The target is a bacterial UPF0033 domain-containing protein: MEAAVRIDTRGALCPMPILELAKAMRALAPGTLVELVSTDRGLEADLPAWCEATGNPLVRMERRERLYVGWVRKAG

The starting binder is a nanobody, numbered sequentially along its chain: QLQLVESGGGLVQAGGSMRLSCAASRNISPPFVGWHRQAPGKQRELVAKILGSSITYADSVKGRFTISRDNTKNTVYLQMNSLKVEDTAVYYCAAADVVIGEEYWGQGTQVTVSS

All structures and binding effects here are model predictions, so experiments might show something different.

Ile100→Glu in the binder's CDR3 loop produces about the same predicted binding as the template, meaning the best design so far, which at this point is the starting nanobody. Isoleucine rests against the target's Arg26 and makes a backbone hydrogen bond with it. Glutamate keeps that bond and replaces the packing with a salt bridge. The trade appears to be even, perhaps because a charged group must give up favorable contacts with water to form the pair. Ile100 stays.

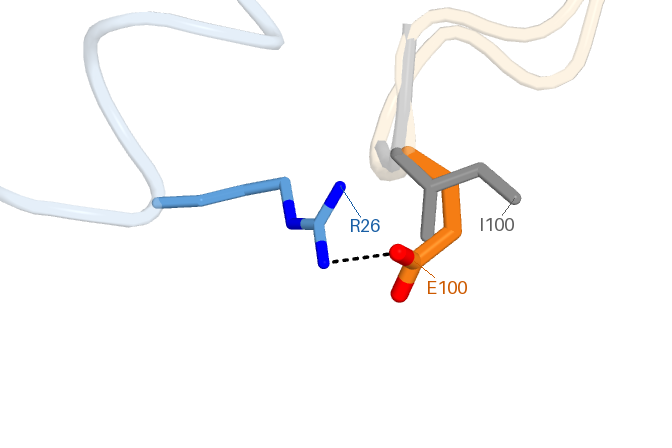
Ile100→Glu beside the target's Arg26, with the old side chain in gray, the new one in orange and the target in blue. Each close-up shows one of several predicted models, with close polar atoms joined by dashes; the text goes by what most predictions agree on, which may be fewer bonds.

Predicted affinity following Leu51→Arg, in CDR2, turns out lower. Leucine lies against Asp46 and Ala49 on a target helix. Arginine could in principle pair with that aspartate, but the variant cannot be placed on the target with confidence. A compact nonpolar side chain probably fits here better than a long, charged one, and the template keeps its leucine.

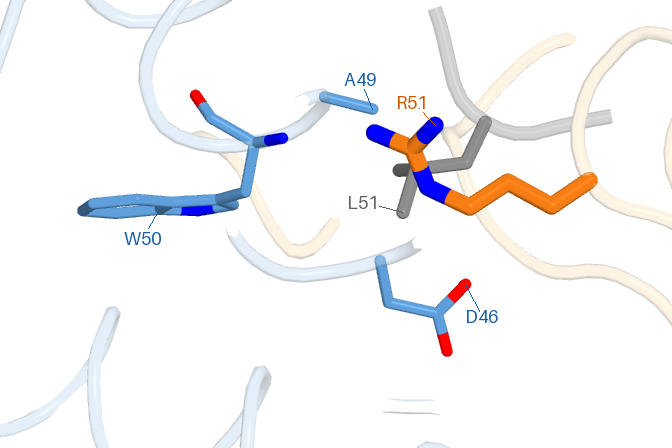
Leu51→Arg with the target's Asp46, Ala49 and Trp50.

Following Val98→Lys in CDR3, the modelled complex shows impaired binding. Valine sits against the target's Ile18 and Trp50 and makes a backbone hydrogen bond to the tryptophan. With lysine, no reliable arrangement emerges. The likely difficulty is fitting a longer, charged side chain into hydrophobic surroundings, and the substitution is dropped.

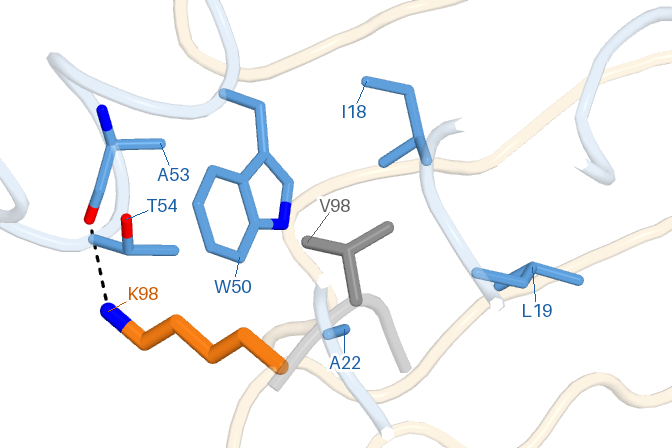
Val98→Lys among the target's Ile18, Leu19, Ala22, Trp50, Ala53 and Thr54.

Introduced into the template, Lys49→Asn produces a predicted loss in binding. This CDR2 lysine touches the target's Cys14 and forms a salt bridge with its Asp46. Asparagine is shorter and neutral, so it may be unable to replace those interactions, though its modelled position is too uncertain to tell. Lys49 remains.

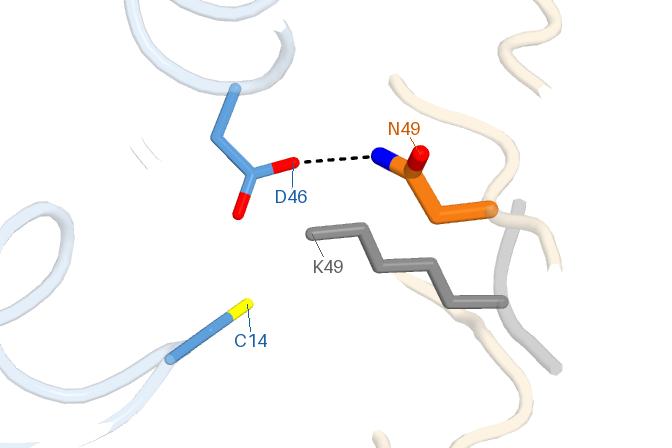
Lys49→Asn with the target's Cys14 and Asp46.

Computed binding strength for the Val99→Leu variant seems level with the template. In CDR3, Val99 only grazes the target's Ala22, Arg26 and Thr54. The longer leucine settles against Thr54, but the binder's neighboring Val98 loses contact with the target's Ile18. The gain and loss may cancel, and the template is unchanged.

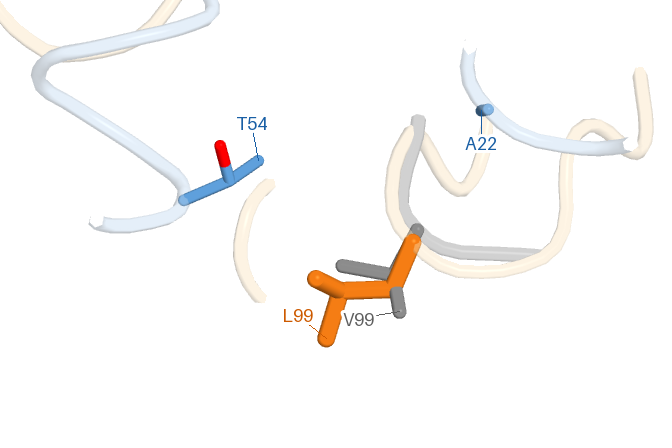
Val99→Leu near the target's Ala22 and Thr54.

When Lys49→His is introduced, the complex is predicted to be about as tight as before. Histidine makes a hydrogen bond to the target's Asp46 in place of the salt bridge. The contact with the target's Cys14 goes, as does the one between binder Val98 and target Ile18. Taken with the asparagine result, this suggests that reaching Asp46 with a polar group matters more than carrying a full charge. With nothing gained, lysine stays.

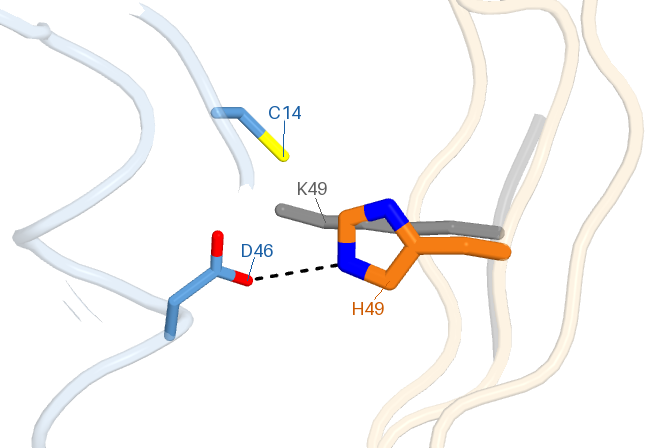
Lys49→His with the target's Cys14 and Asp46.

Phe32→Val in CDR1 produces looser predicted binding than the template. The phenylalanine ring covers Cys14 and Pro15 in a target loop, whereas the valine design has no dependable binding geometry. Aromatic rings often stack well on proline, and a small, branched side chain probably cannot span the same surface. The design is set aside.

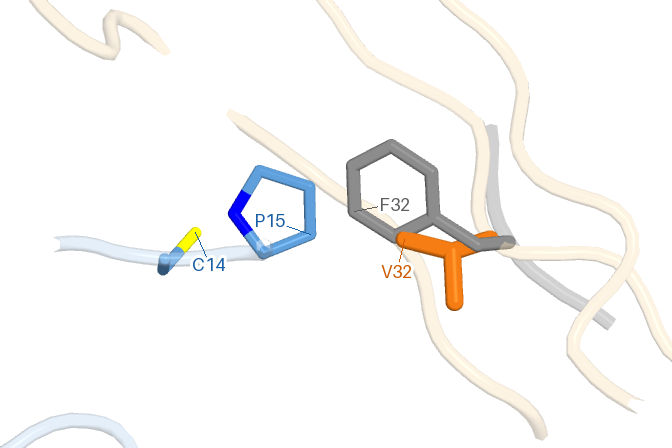
Phe32→Val beside the target's Cys14 and Pro15.

Modelled affinity following Phe32→Tyr turns out higher. Tyrosine lies against the same target residues, Cys14 and Pro15, preserving the ring while adding a hydroxyl. No new hydrogen bond appears, so the contacts alone do not explain the improvement. Tyr32 becomes part of the template.

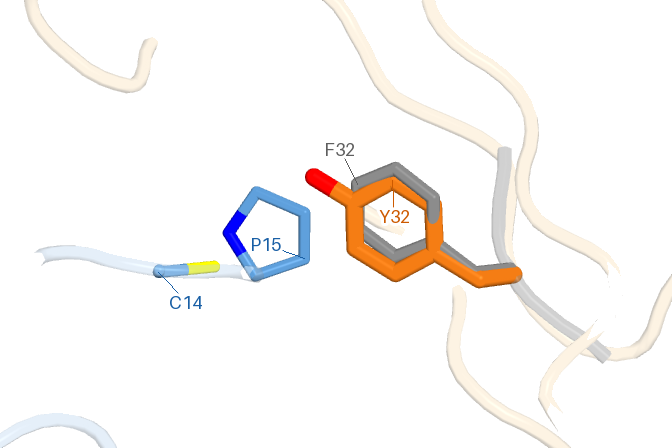
Phe32→Tyr beside the target's Cys14 and Pro15.

Following Ser53→His in CDR2, the complex shows essentially unchanged binding in the prediction. Both serine and histidine merely brush the target's Glu52. Elsewhere, the binder's Pro31 comes to rest on the target's Ala53, without a clear benefit. Binder position 53 seems to lie at the fringe of the interface, and it remains serine.

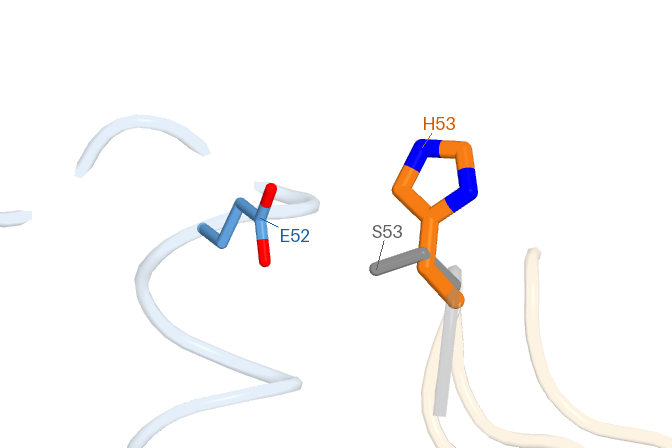
Ser53→His near the target's Glu52.

Introduced into the template, Val98→His produces a large loss in predicted binding. Where valine fits against the target's Trp50, histidine leaves the complex without a trustworthy structure. Its rigid, polar ring may be a poor match in both shape and chemistry. As with lysine, the result points to a site suited to a small hydrophobic side chain, and Val98 is kept.

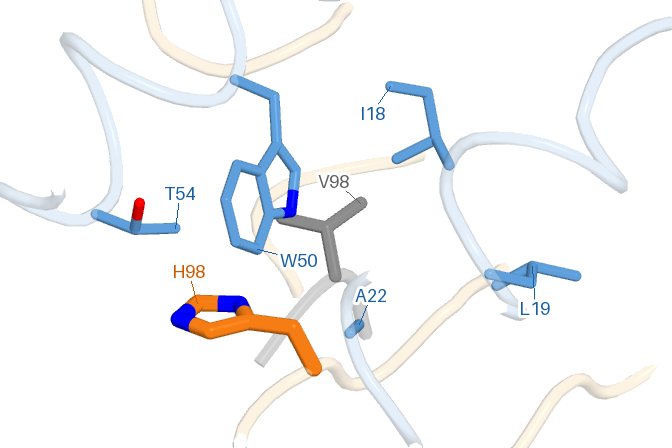
Val98→His among the target's Ile18, Leu19, Ala22, Trp50 and Thr54.

Predicted binding strength for the Gly52→Val variant seems lower than for the template. This CDR2 glycine has no lasting contact with the target. Valine gains one with the target's Ala53, but the adjacent binder residue, Leu51, comes away from the target's Ala49. Glycine permits backbone shapes that valine resists, so the new contact may come at the price of distorting the loop. Glycine stays.

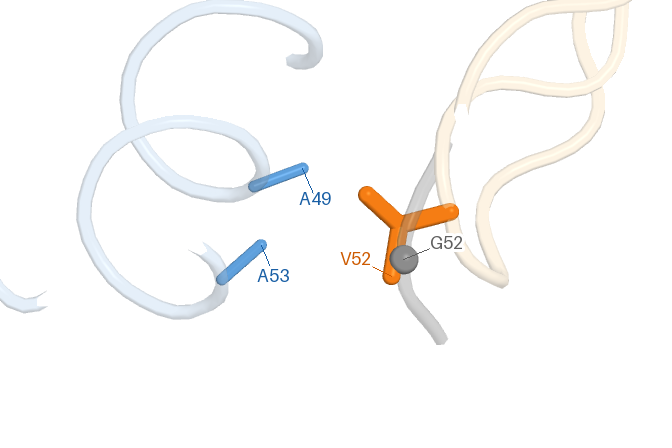
Gly52→Val with the target's Ala49 and Ala53.

When Glu103→Leu is introduced in CDR3, the modelled complex is tighter. Glutamate leans on the target's Leu19, a nonpolar partner that offers nothing to its charge. Leucine keeps that contact and also reaches the target's Pro15. The binder's Tyr32 loses touch with the target's Cys14, but the better hydrophobic match apparently outweighs this. Leu103 joins Tyr32 in the template.

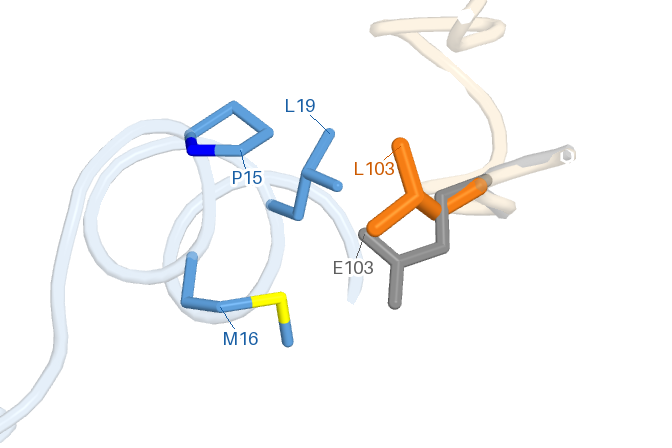
Glu103→Leu with the target's Pro15, Met16 and Leu19.

Ile100→Asp in the binder produces looser computed binding than the template. The backbone hydrogen bond to the target's Arg26 survives, and new polar contacts appear: binder Val99 makes its own backbone hydrogen bond to Arg26, and binder Glu102 forms a salt bridge with target Lys23. However, the binder's Val98 loses both its packing and its hydrogen bond with the target's Trp50. Since glutamate is tolerated at position 100 in the starting design, a shift of the loop away from Trp50 is a likelier cause than negative charge alone. Ile100 is retained.

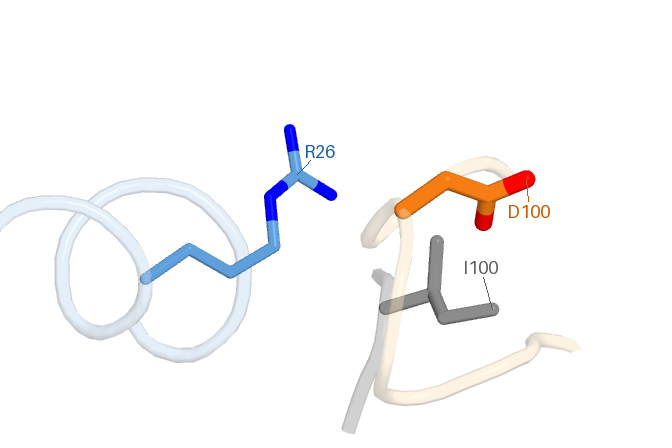
Ile100→Asp beside the target's Arg26.

Predicted affinity following Asp97→Gly turns out much lower. This CDR3 aspartate only skims the target's Leu19, and glycine makes no stable contact. The larger changes are elsewhere. Binder Val98 gains a contact with target Thr54 but loses its backbone hydrogen bond to Trp50, while binder Leu51 loses a contact it has in this template with target Ile18. Asp97 may hold the loop in a shape that flexible glycine cannot maintain, and it stays in place.

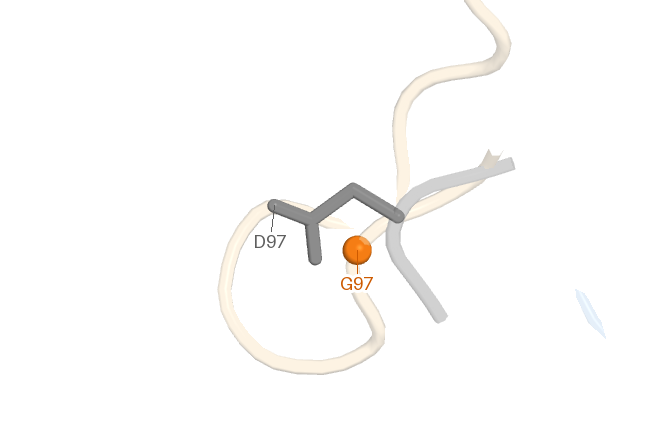
Asp97→Gly in the binder, with no target residue close enough to draw.

Following Val98→Asp, the complex is expected to show impaired binding. Valine's packing and backbone hydrogen bond with the target's Trp50 both disappear, and aspartate finds no steady partner. It is close to valine in size, which suggests that polarity is a problem here even without added bulk. The template again keeps Val98.

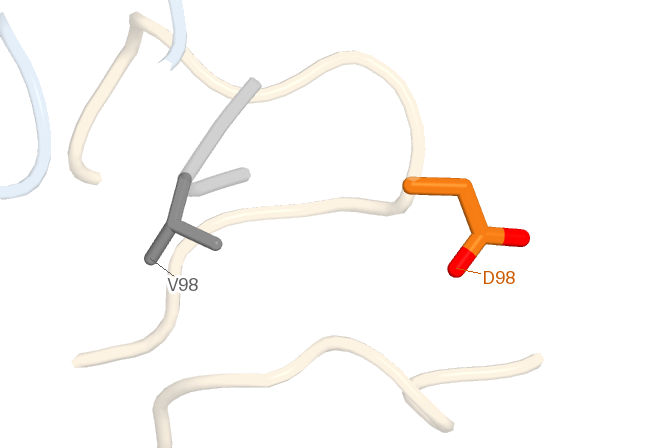
Val98→Asp, with the old binder laid onto the new pose and no target residue close enough to draw.

Introduced into the template, Pro31→Tyr in CDR1 produces a predicted gain in binding. Proline makes only glancing contact with the target's Ala53, and tyrosine has no consistent target contact at all. Next door, the binder's Tyr32 regains the target's Cys14, while binder Leu51 parts from target Ile18. The benefit may be indirect, with the removal of proline's backbone constraint letting CDR1 sit differently. Tyr31 is carried forward.

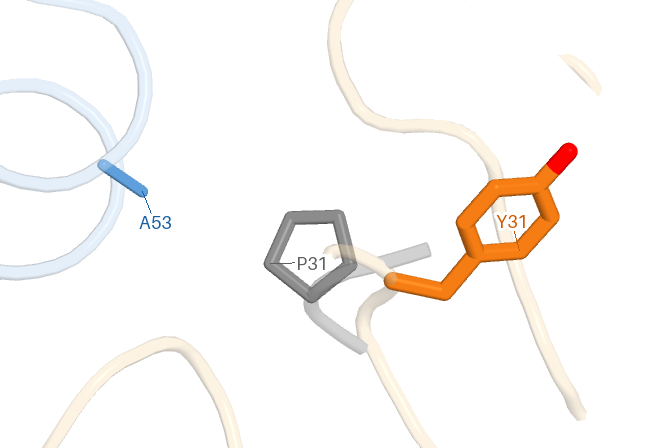
Pro31→Tyr near the target's Ala53.

Modelled binding strength for the Pro30→Asp variant seems higher than for the template. Neither residue at this CDR1 position holds a contact with the target, so the interface offers no direct explanation. A change in the loop's preferred shape or in the binder's overall charge could contribute. Asp30 enters the template.

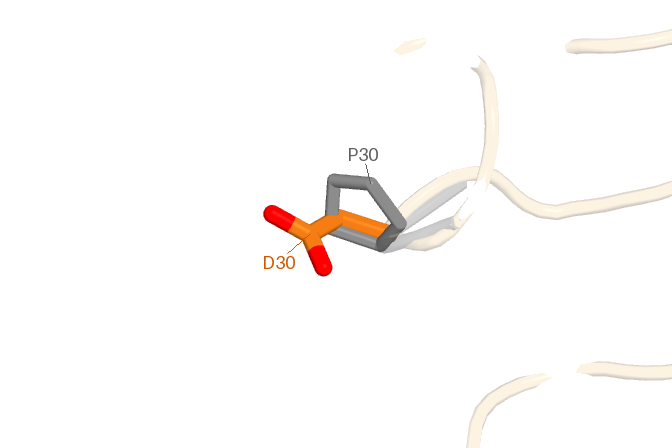
Pro30→Asp in the binder, with no target residue close enough to draw.

When Tyr32→Phe is introduced, restoring the original residue, the predicted complex is weaker. Phenylalanine keeps the contact with the target's Pro15 but exchanges Cys14 for Ile18 and Asp46, and the binder's Leu51 no longer rests on that aspartate. The hydroxyl may help position the ring. Tyrosine is thus preferred both before and after the changes to its neighbors, and it stays.

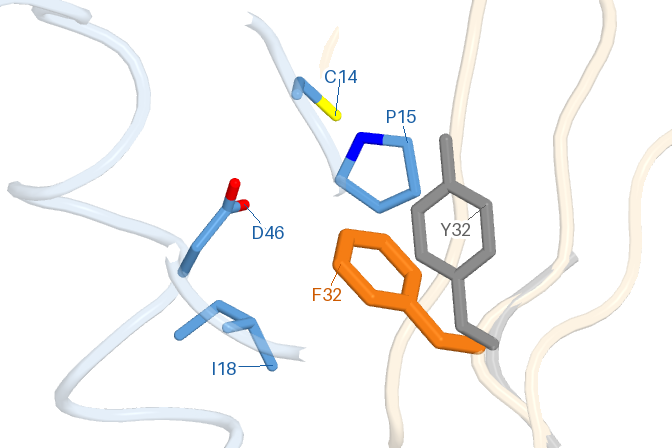
Tyr32→Phe with the target's Cys14, Pro15, Ile18 and Asp46.

The best design overall is Pro30→Asp/Pro31→Tyr/Phe32→Tyr/Glu103→Leu, which has a confidently modelled interface and is predicted to bind far better than the starting nanobody.

Its sequence is: QLQLVESGGGLVQAGGSMRLSCAASRNISDYYVGWHRQAPGKQRELVAKILGSSITYADSVKGRFTISRDNTKNTVYLQMNSLKVEDTAVYYCAAADVVIGELYWGQGTQVTVSS

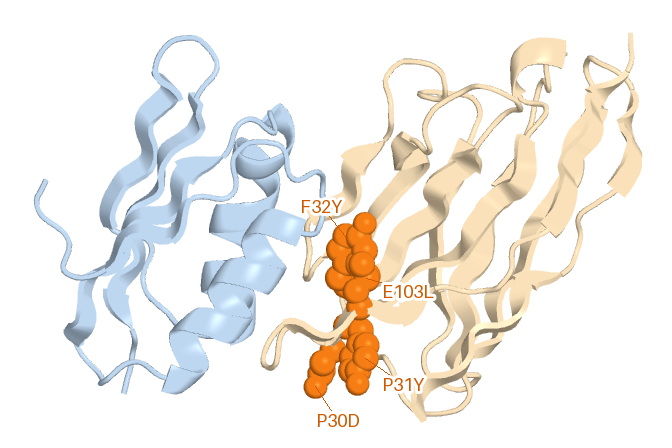
The final complex, with the target in pale blue, the binder in pale orange and the side chains that differ from the start as orange spheres.

For this target, the predictions favor a largely nonpolar interface with a few well-placed polar contacts. An aromatic ring at binder position 32, preferably tyrosine, covers the target's Cys14 and Pro15. Leucine at 103 spans the target's Pro15 and Leu19, and the binder's Ala96 also meets Leu19. In CDR2, position 49 does best with a side chain that can bond to the target's Asp46, either lysine or histidine, while leucine at 51 lies across the target's Asp46, Ala49 and Trp50. In CDR3, a small hydrophobic valine at 98 packs against the target's Trp50 and hydrogen-bonds to it through the backbone. Position 100 makes a backbone hydrogen bond to the target's Arg26, with isoleucine and glutamate faring alike.

The predictions also favor residues that appear to support the binder's loops: Asp97, Gly52, and aspartate and tyrosine in place of the prolines at 30 and 31. They disfavor charged or polar side chains at 98, valine at 32, asparagine at 49, arginine at 51 and aspartate at 100. Added contacts bring no predicted benefit when they pull the binder's Val98 or Leu51 away from their partners on the target.